The target was a DUF4369 domain-containing protein from Flavobacteriaceae, possibly a single domain of it: MKKLLLVIACAATVWACNDKKTTGNTRITGEIQGLKQGTLYIQQLKDSTLVTLDSIVLKGKSTFETSFDLKEPEVLFLGLNRGTSQSLDNFILFFAEPGQLTINSSLDNFSGGATVTGSKNQELYSKYLKTKTVYTHKQTDLIKDIILAQKNDQLAKADSLENVLNRSIRMNYLNAVNFVLKNNKNEVAPYITLTDIVPVNEKYLDTIYGNFPPEVAQSKYGKILKEYLELVKKQ

The starting binder was a nanobody: QVQLQESGGGLVQAGGSLRLSCAASGSISSSNLMGWYRQAPGKQREFVAISFAGRTYYAGSVKGRFTISRDNAKNTVYLQMNSLEPEDTAVYYCNVKIDQRFYWGQGTQVTVSA

In silico complex, binder last:
């Protein structure tokens, strides 16, 4: 009886030690169609530099999985190194959250063909981008027309097109402001504020920040926005 | 659809400076990520500088010497490189992210002689 109990106790401690092989609060699975050999990197912007959280070597298959610790929701990089490839299309940005994520893409369109599921912040960001893309497509066309008008010495036409361009930029800015006010309970809101609102106009920043719940204000991007607002006050 | 072209590379003596430019064929004002990477002969491409979400990030070997910036009116990304060392010799590539796509330049050679 006592000798048998000691054997059972030793077996239990062995299983507990093996549980540490799959540690981490964040798991990503997926497939990169057409990838047969290469290395995937999960990368984070931290402490004024770029750090690698994990790397995954792929040999003879296109599916991958990885796990790592993530303290809070933030944007990460999925990097690709294929060794002998001449392609420079080798990054996917995604809004990661602790939990289970799926990332799929293909070698033919690595960054542009990526799909990301399992992140609320990514879902909201993708919704925001659908409207933003309409504006950015129009702005690209306007810039082409302005350049052509300038090349042909049509200065009045170029000025008129610049006014249209400036209105489109302003409308896209207001789209960003409205989106972050409506979605102020998610970490994507201060992120969009930093990327799409701060560079354009400071008018609504105090209102946007003041409407964040504490957990969003104390998030990575919430803190960066607070630091920016404090810097602006000192000037 | 967006094309990037680097310029401003060349031969410079150690201790010198260069300013790299990366001109875009389309607007970069919507970009939330800009970067510079470099690749020395026989080595993997390495991170140099990133501007992302209100902050800048640098490789340890270039921090304090290099500065990333942009000029949206000129649709141009810059890398100011000061106190150049022979170890900075590489082809330098810029990238920008517009919507969900990364766009890369073709590279510009920087050569730093002792």

All structures and binding effects described here came from computational prediction, and none was measured at the bench. Numbering runs sequentially along each chain rather than by an antibody scheme.

The site spanned strands, loops and helices. The nanobody's framework and CDR3 covered target Leu88, Phe91 and Leu93, while CDR1 touched target Phe77 and Thr195. CDR2 reached from the target's Leu45 to Leu50 segment across to a helical face bearing Tyr191, Ile224 and Glu227. Each mutant was built from, and compared with, the best design so far, the incumbent.

## Mutant 1: R55H and Y57L

Together, R55H and Y57L were predicted to destabilize the complex severely. In CDR2, Arg55 had lain against target Ile224 and formed a salt bridge with Glu227, while binder Tyr57 had covered target Leu45, Ser48 and Thr49. The mutant could not be placed reliably, and the pairing left open which change was responsible.

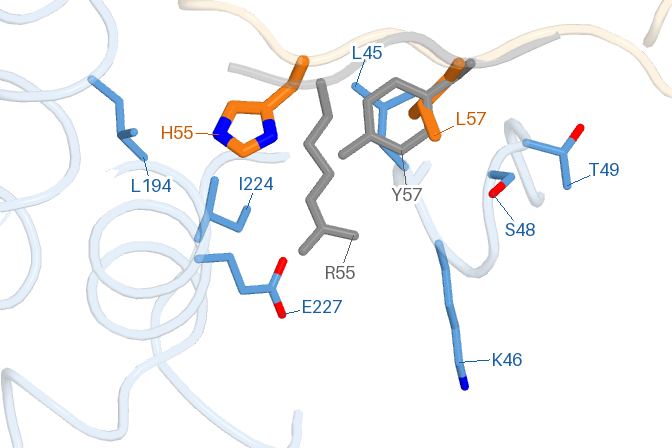
R55H and Y57L overlaid on the earlier pose near target Leu45, Ser48, Ile224 and Glu227, with old side chains gray, new ones orange and target residues blue. Only one of the repeated predictions is pictured each time, with dashes for its possible hydrogen bonds; a bond that most other predictions lack is treated as absent in the text.

## Mutant 2: D99H

D99H, in CDR3, was predicted to destabilize the complex greatly. Asp99 had hydrogen-bonded to target Thr136, and with histidine no dependable binding mode emerged. The ring may have been too bulky, or the negative charge may have mattered.

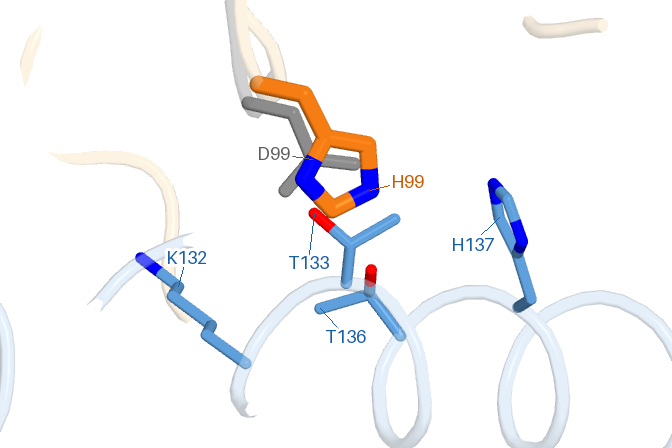
D99H overlaid on the earlier pose, beside target Lys132, Thr133, Thr136 and His137.

## Mutant 3: N32H

Predicted stability was essentially unchanged by N32H in CDR1. Histidine rested on target Thr195 just as asparagine had, so the ring apparently added little. Binder Phe52 lost its contact with target Leu93 at no evident cost.

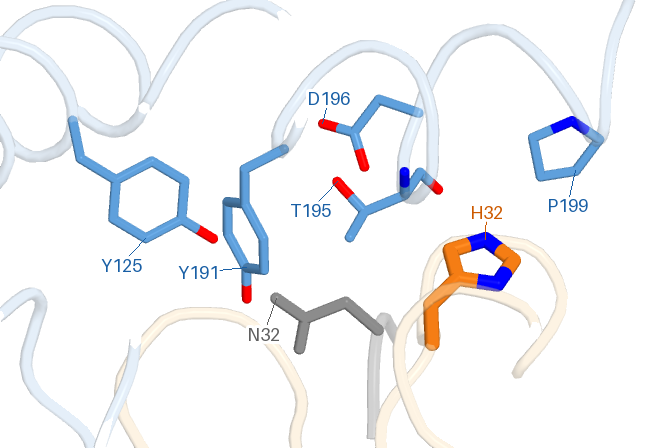
N32H with target Tyr191, Thr195 and Pro199.

## Mutant 4: Y57H

The single change Y57H was predicted to destabilize the complex sharply, leaving no trustworthy pose. Histidine is aromatic, but smaller and more polar than tyrosine, and probably could not replace that ring's broad contact with target Leu45, Ser48 and Thr49.

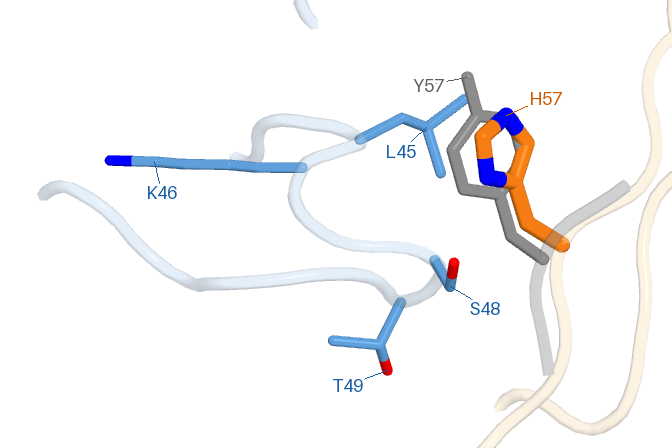
Y57H overlaid on the earlier pose, against target Leu45, Lys46, Ser48 and Thr49.

## Mutant 5: G54F

G54F was predicted to stabilize the complex, and this mutant became the incumbent. Glycine had made no consistent contact from this point in CDR2, whereas phenylalanine reached Leu194, Val198 and Tyr228 on the target's helices. Burying that hydrophobic patch was the likely source of the gain.

Nearby, binder Ile50 picked up target Leu50, and binder Phe52 traded target Val75 and Leu93 for Thr195. Binder Asp99 lost its hydrogen bond to target Thr136, which suggested that the bond itself was dispensable.

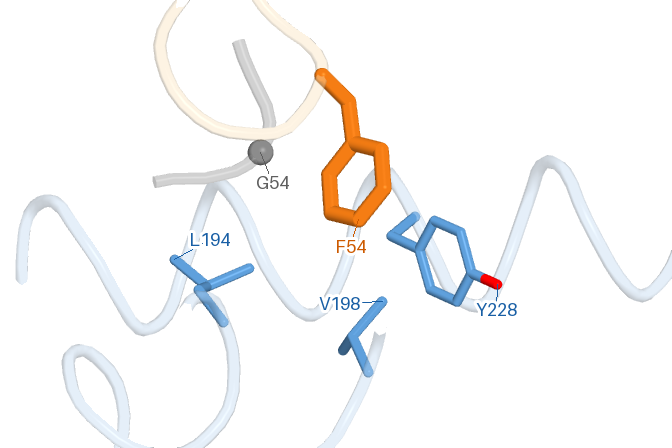
G54F with target Leu194, Val198 and Tyr228.

## Mutant 6: R55N and D99Y

Combining R55N with D99Y was predicted to destabilize the complex badly, and no reliable pose was found. Asparagine lacks the reach and charge that Arg55 used at target Glu227. Binder Asp99 by now only grazed target Thr136, but a second failure involving a ring there hinted at a limit on size or a need for charge. Either change could have done the damage.

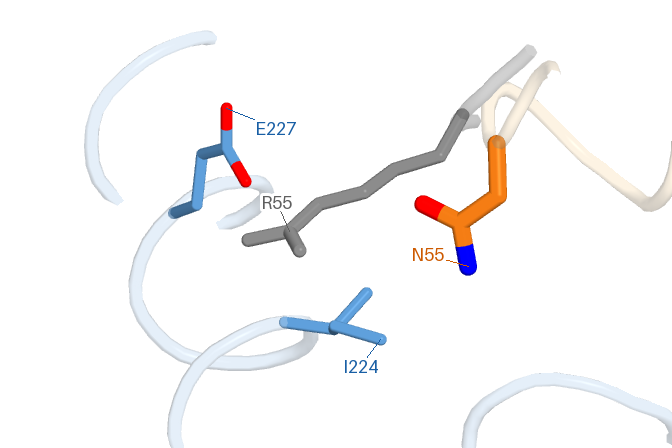
R55N overlaid on the earlier pose, near target Ile224 and Glu227.

## Mutant 7: S29T and N32R

The CDR1 pair S29T and N32R was predicted to destabilize the complex. Thr29 gave up serine's faint contact with target Pro199. Binder Arg32 kept the packing on target Thr195, added a hydrogen bond to its backbone and reached Pro199. These richer contacts did not explain the loss, although partly burying a charge may have carried a cost.

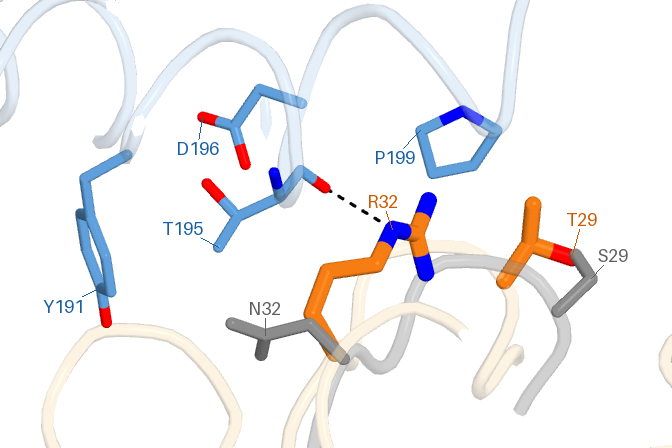
S29T and N32R near target Thr195, Asp196 and Pro199.

## Mutant 8: F54L and Q100G

A large destabilization was predicted for F54L with Q100G. Leucine did not hold the target patch of Leu194, Val198 and Tyr228, and glycine lost glutamine's packing on target Leu129. The nanobody shifted, shedding contacts with target Thr49, Leu50 and Asn81. Hydrophobicity alone may not have sufficed at position 54, though a glycine could also have loosened CDR3.

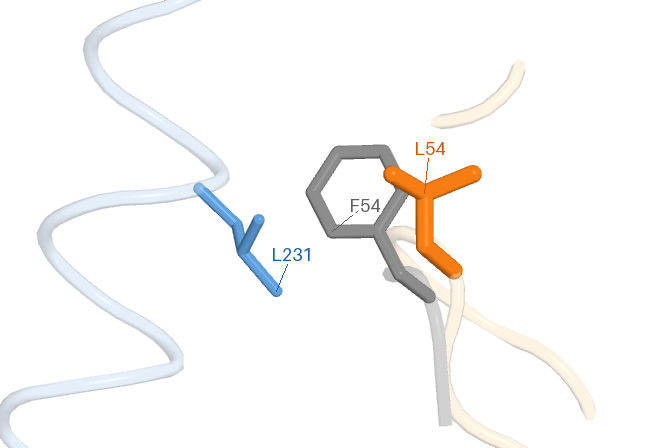
F54L near target Leu231, with the old binder overlaid on the new pose.

## Mutant 9: S30R

S30R was predicted to leave stability about where it was. Serine in CDR1 had just brushed target Thr195, while arginine extended to target Ile169. Binder Phe54 and Asp99 also gained packing on target Glu227 and Thr136, respectively, but none of this displaced the incumbent.

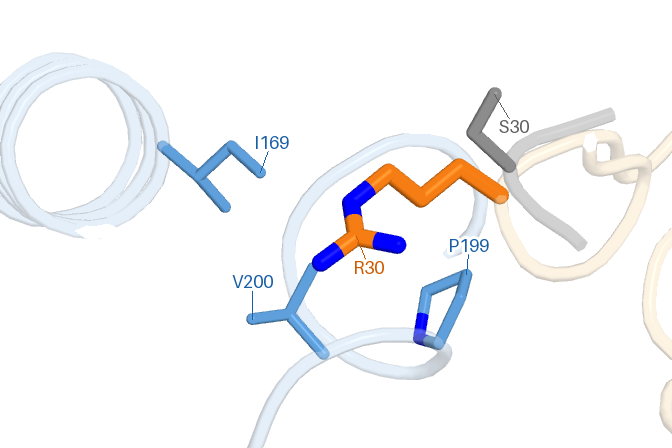
S30R with target Ile169, Pro199 and Val200.

## Mutant 10: R55H

On its own, R55H was predicted to be roughly neutral and was not kept. Histidine stayed against target Ile224 and replaced the salt bridge to Glu227 with a hydrogen bond, while binder Phe54 also touched that glutamate. A polar partner therefore seemed sufficient. This pointed to Y57L as the problem in the first mutant, although that design had lacked Phe54.

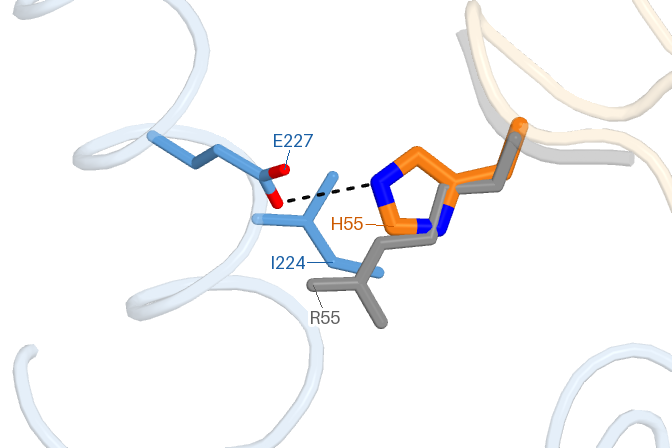
R55H with target Ile224 and Glu227.

## Mutant 11: L33I and Y57L

L33I with Y57L was predicted to destabilize the complex strongly. In CDR1, Ile33 kept target Leu93 but lost Phe77. Binder Leu57 retained target Ser48 and Thr49 but exchanged Leu45 for Leu50. The nanobody moved, and despite new contacts from CDR1 and CDR2, its framework lost packing on target Thr49, Asn81 and Phe91. Removal of Tyr57 was again the likelier cause.

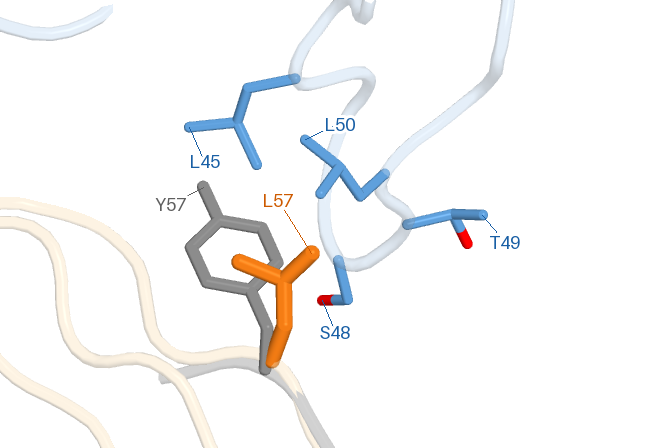
Y57L near target Leu45, Ser48, Thr49 and Leu50, with the old binder overlaid on the new pose.

## Mutant 12: L33Y and Y57A

With L33Y and Y57A, the complex was predicted to be far less stable. Tyr33 held target Phe77 but not Leu93, and binder Ala57 touched target Ser48 and Thr49 without reaching Leu45. The pose shifted again, costing framework contacts with target Thr49 and Asn81. This fitted a role for Tyr57 in setting the nanobody's orientation, though the change at 33 may have contributed.

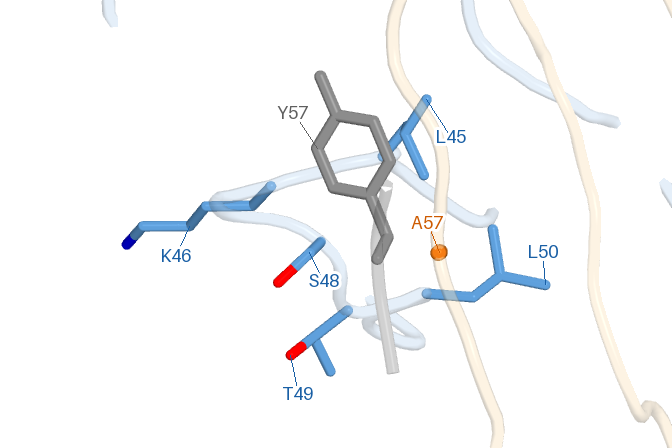
Y57A with target Leu45, Ser48, Thr49 and Leu50.

## Mutant 13: A53L and Y58A

A53L and Y58A together were predicted to stabilize the complex, and both were carried forward alongside G54F. In the incumbent, Ala53 had no persistent contact, but leucine settled among target Tyr191, Leu194 and Tyr221, extending the hydrophobic area covered by binder Phe54.

Binder position 58 hydrogen-bonded to target Ser48 and Thr49 through its backbone, so alanine preserved both bonds. Binder Ile50 lost target Leu50, and binder Phe52 lost target Thr195. The new leucine packing was the most plausible benefit, but neither change was tested alone.

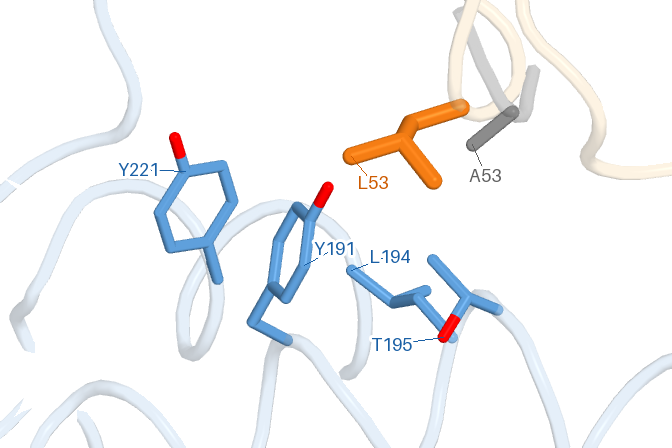
A53L with target Tyr191, Leu194, Thr195 and Tyr221.

## Mutant 14: T56V and R101H

T56V with R101H made no appreciable difference to predicted stability. Valine, like threonine, only skimmed target Ser48. In CDR3, histidine swapped arginine's glancing contacts with target Asn109 and Ser111 for an equally light one with Gly112. Both positions appeared peripheral.

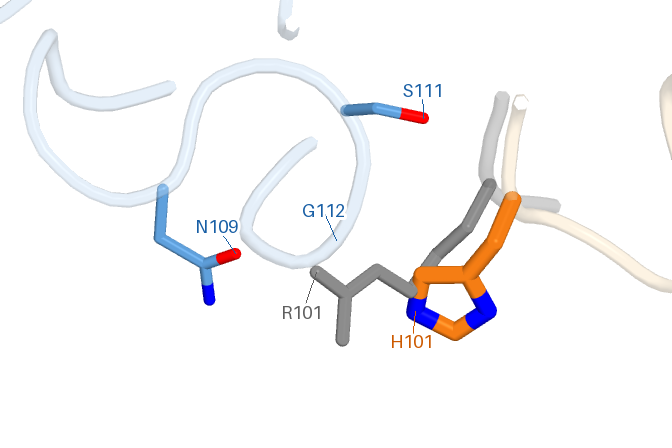
R101H near target Asn109, Ser111 and Gly112.

## Mutant 15: K97Y

K97Y was predicted neither to stabilize nor to destabilize the complex noticeably. Tyrosine lay on target Leu93 as lysine had, suggesting that this CDR3 position supplied mainly nonpolar surface. A hydrogen bond from binder Asn32 to the backbone of target Thr195 appeared, as did packing of binder Phe52 on target Val75, without a net gain.

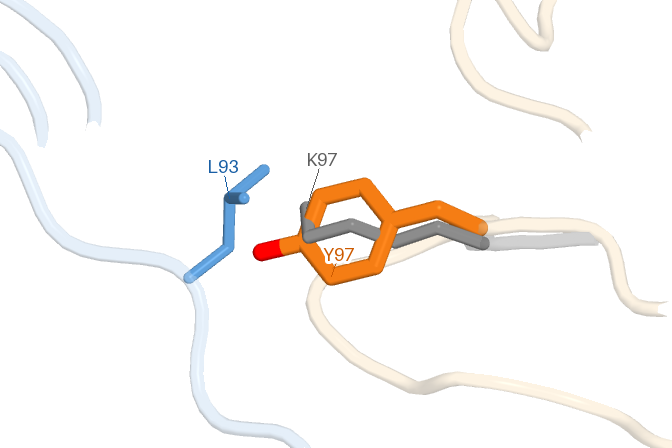
K97Y beside target Leu93.

## Mutant 16: L33M

The prediction for L33M was about level with the incumbent. Leu33 at this stage contacted only target Phe77, whereas the longer, flexible methionine reached both Phe77 and Leu93. Either side chain seemed to suit this hydrophobic surface, and leucine stayed.

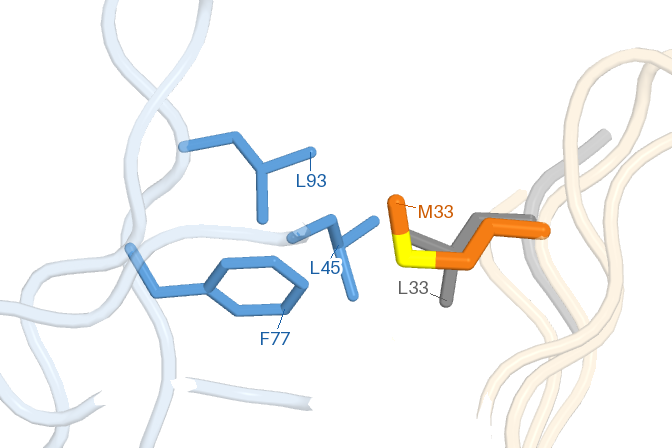
L33M with target Leu45, Phe77 and Leu93.

## Mutant 17: I50D and L53E

I50D and L53E were jointly predicted to destabilize the complex drastically, and no credible pose remained. Ile50 had leaned on target Leu45, and binder Leu53 on target Tyr191, Leu194 and Tyr221. Carboxylates are costly to bury against such surfaces without a countercharge, which probably explained the loss, though their shares could not be separated.

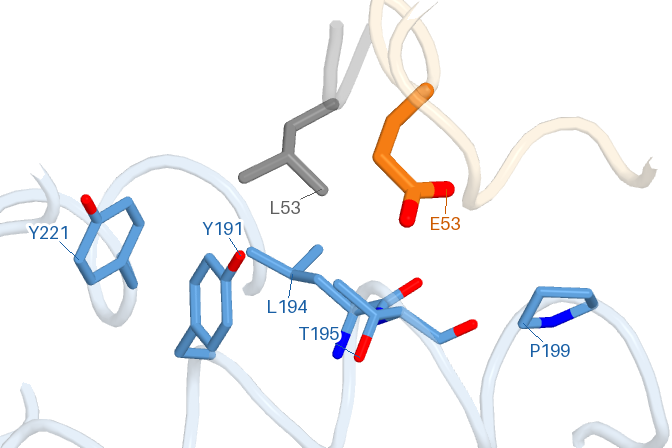
L53E overlaid on the earlier pose, among target Tyr191, Leu194 and Tyr221.

## The resulting design

The best design was mutant 13, carrying A53L, G54F and Y58A: QVQLQESGGGLVQAGGSLRLSCAASGSISSSNLMGWYRQAPGKQREFVAISFLFRTYAAGSVKGRFTISRDNAKNTVYLQMNSLEPEDTAVYYCNVKIDQRFYWGQGTQVTVSA

Its complex was predicted to be far more stable than the starting one, with a confidently modelled interface.

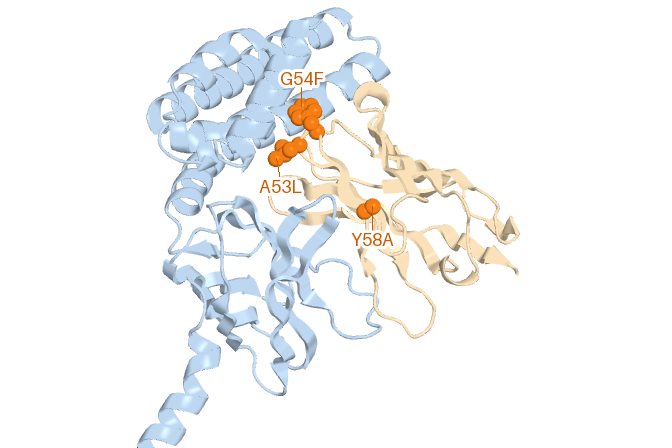
The whole final complex, with the target pale blue, the binder pale orange and side chains that differ from the start as orange spheres.

## What the target wanted

The predictions favored a CDR2 that gripped two surfaces. On the helical side, they preferred leucine at binder position 53 and phenylalanine at 54, together covering target Tyr191, Leu194, Val198, Tyr221 and Tyr228. Arginine or histidine at binder position 55 served as a partner for target Glu227. On the other side, they favored binder Ile50 and Tyr57 against target Leu45, with the backbone of binder residue 58 bonded to target Ser48 and Thr49.

Binder Tyr37, Phe102 and Trp104 supplied aromatic packing around target Phe91, though they were never varied. Leucine or methionine at binder position 33 suited target Phe77, and lysine or tyrosine at 97 suited target Leu93.

The predictions disfavored every mutant that replaced binder Tyr57 or put a ring in place of Asp99. On the evidence of paired changes only, they also argued against shrinking Phe54 or placing acids at 50 and 53. Extra contacts from CDR1 brought no predicted benefit, and the gains came when hydrophobic CDR2 side chains covered more of the target's helical face.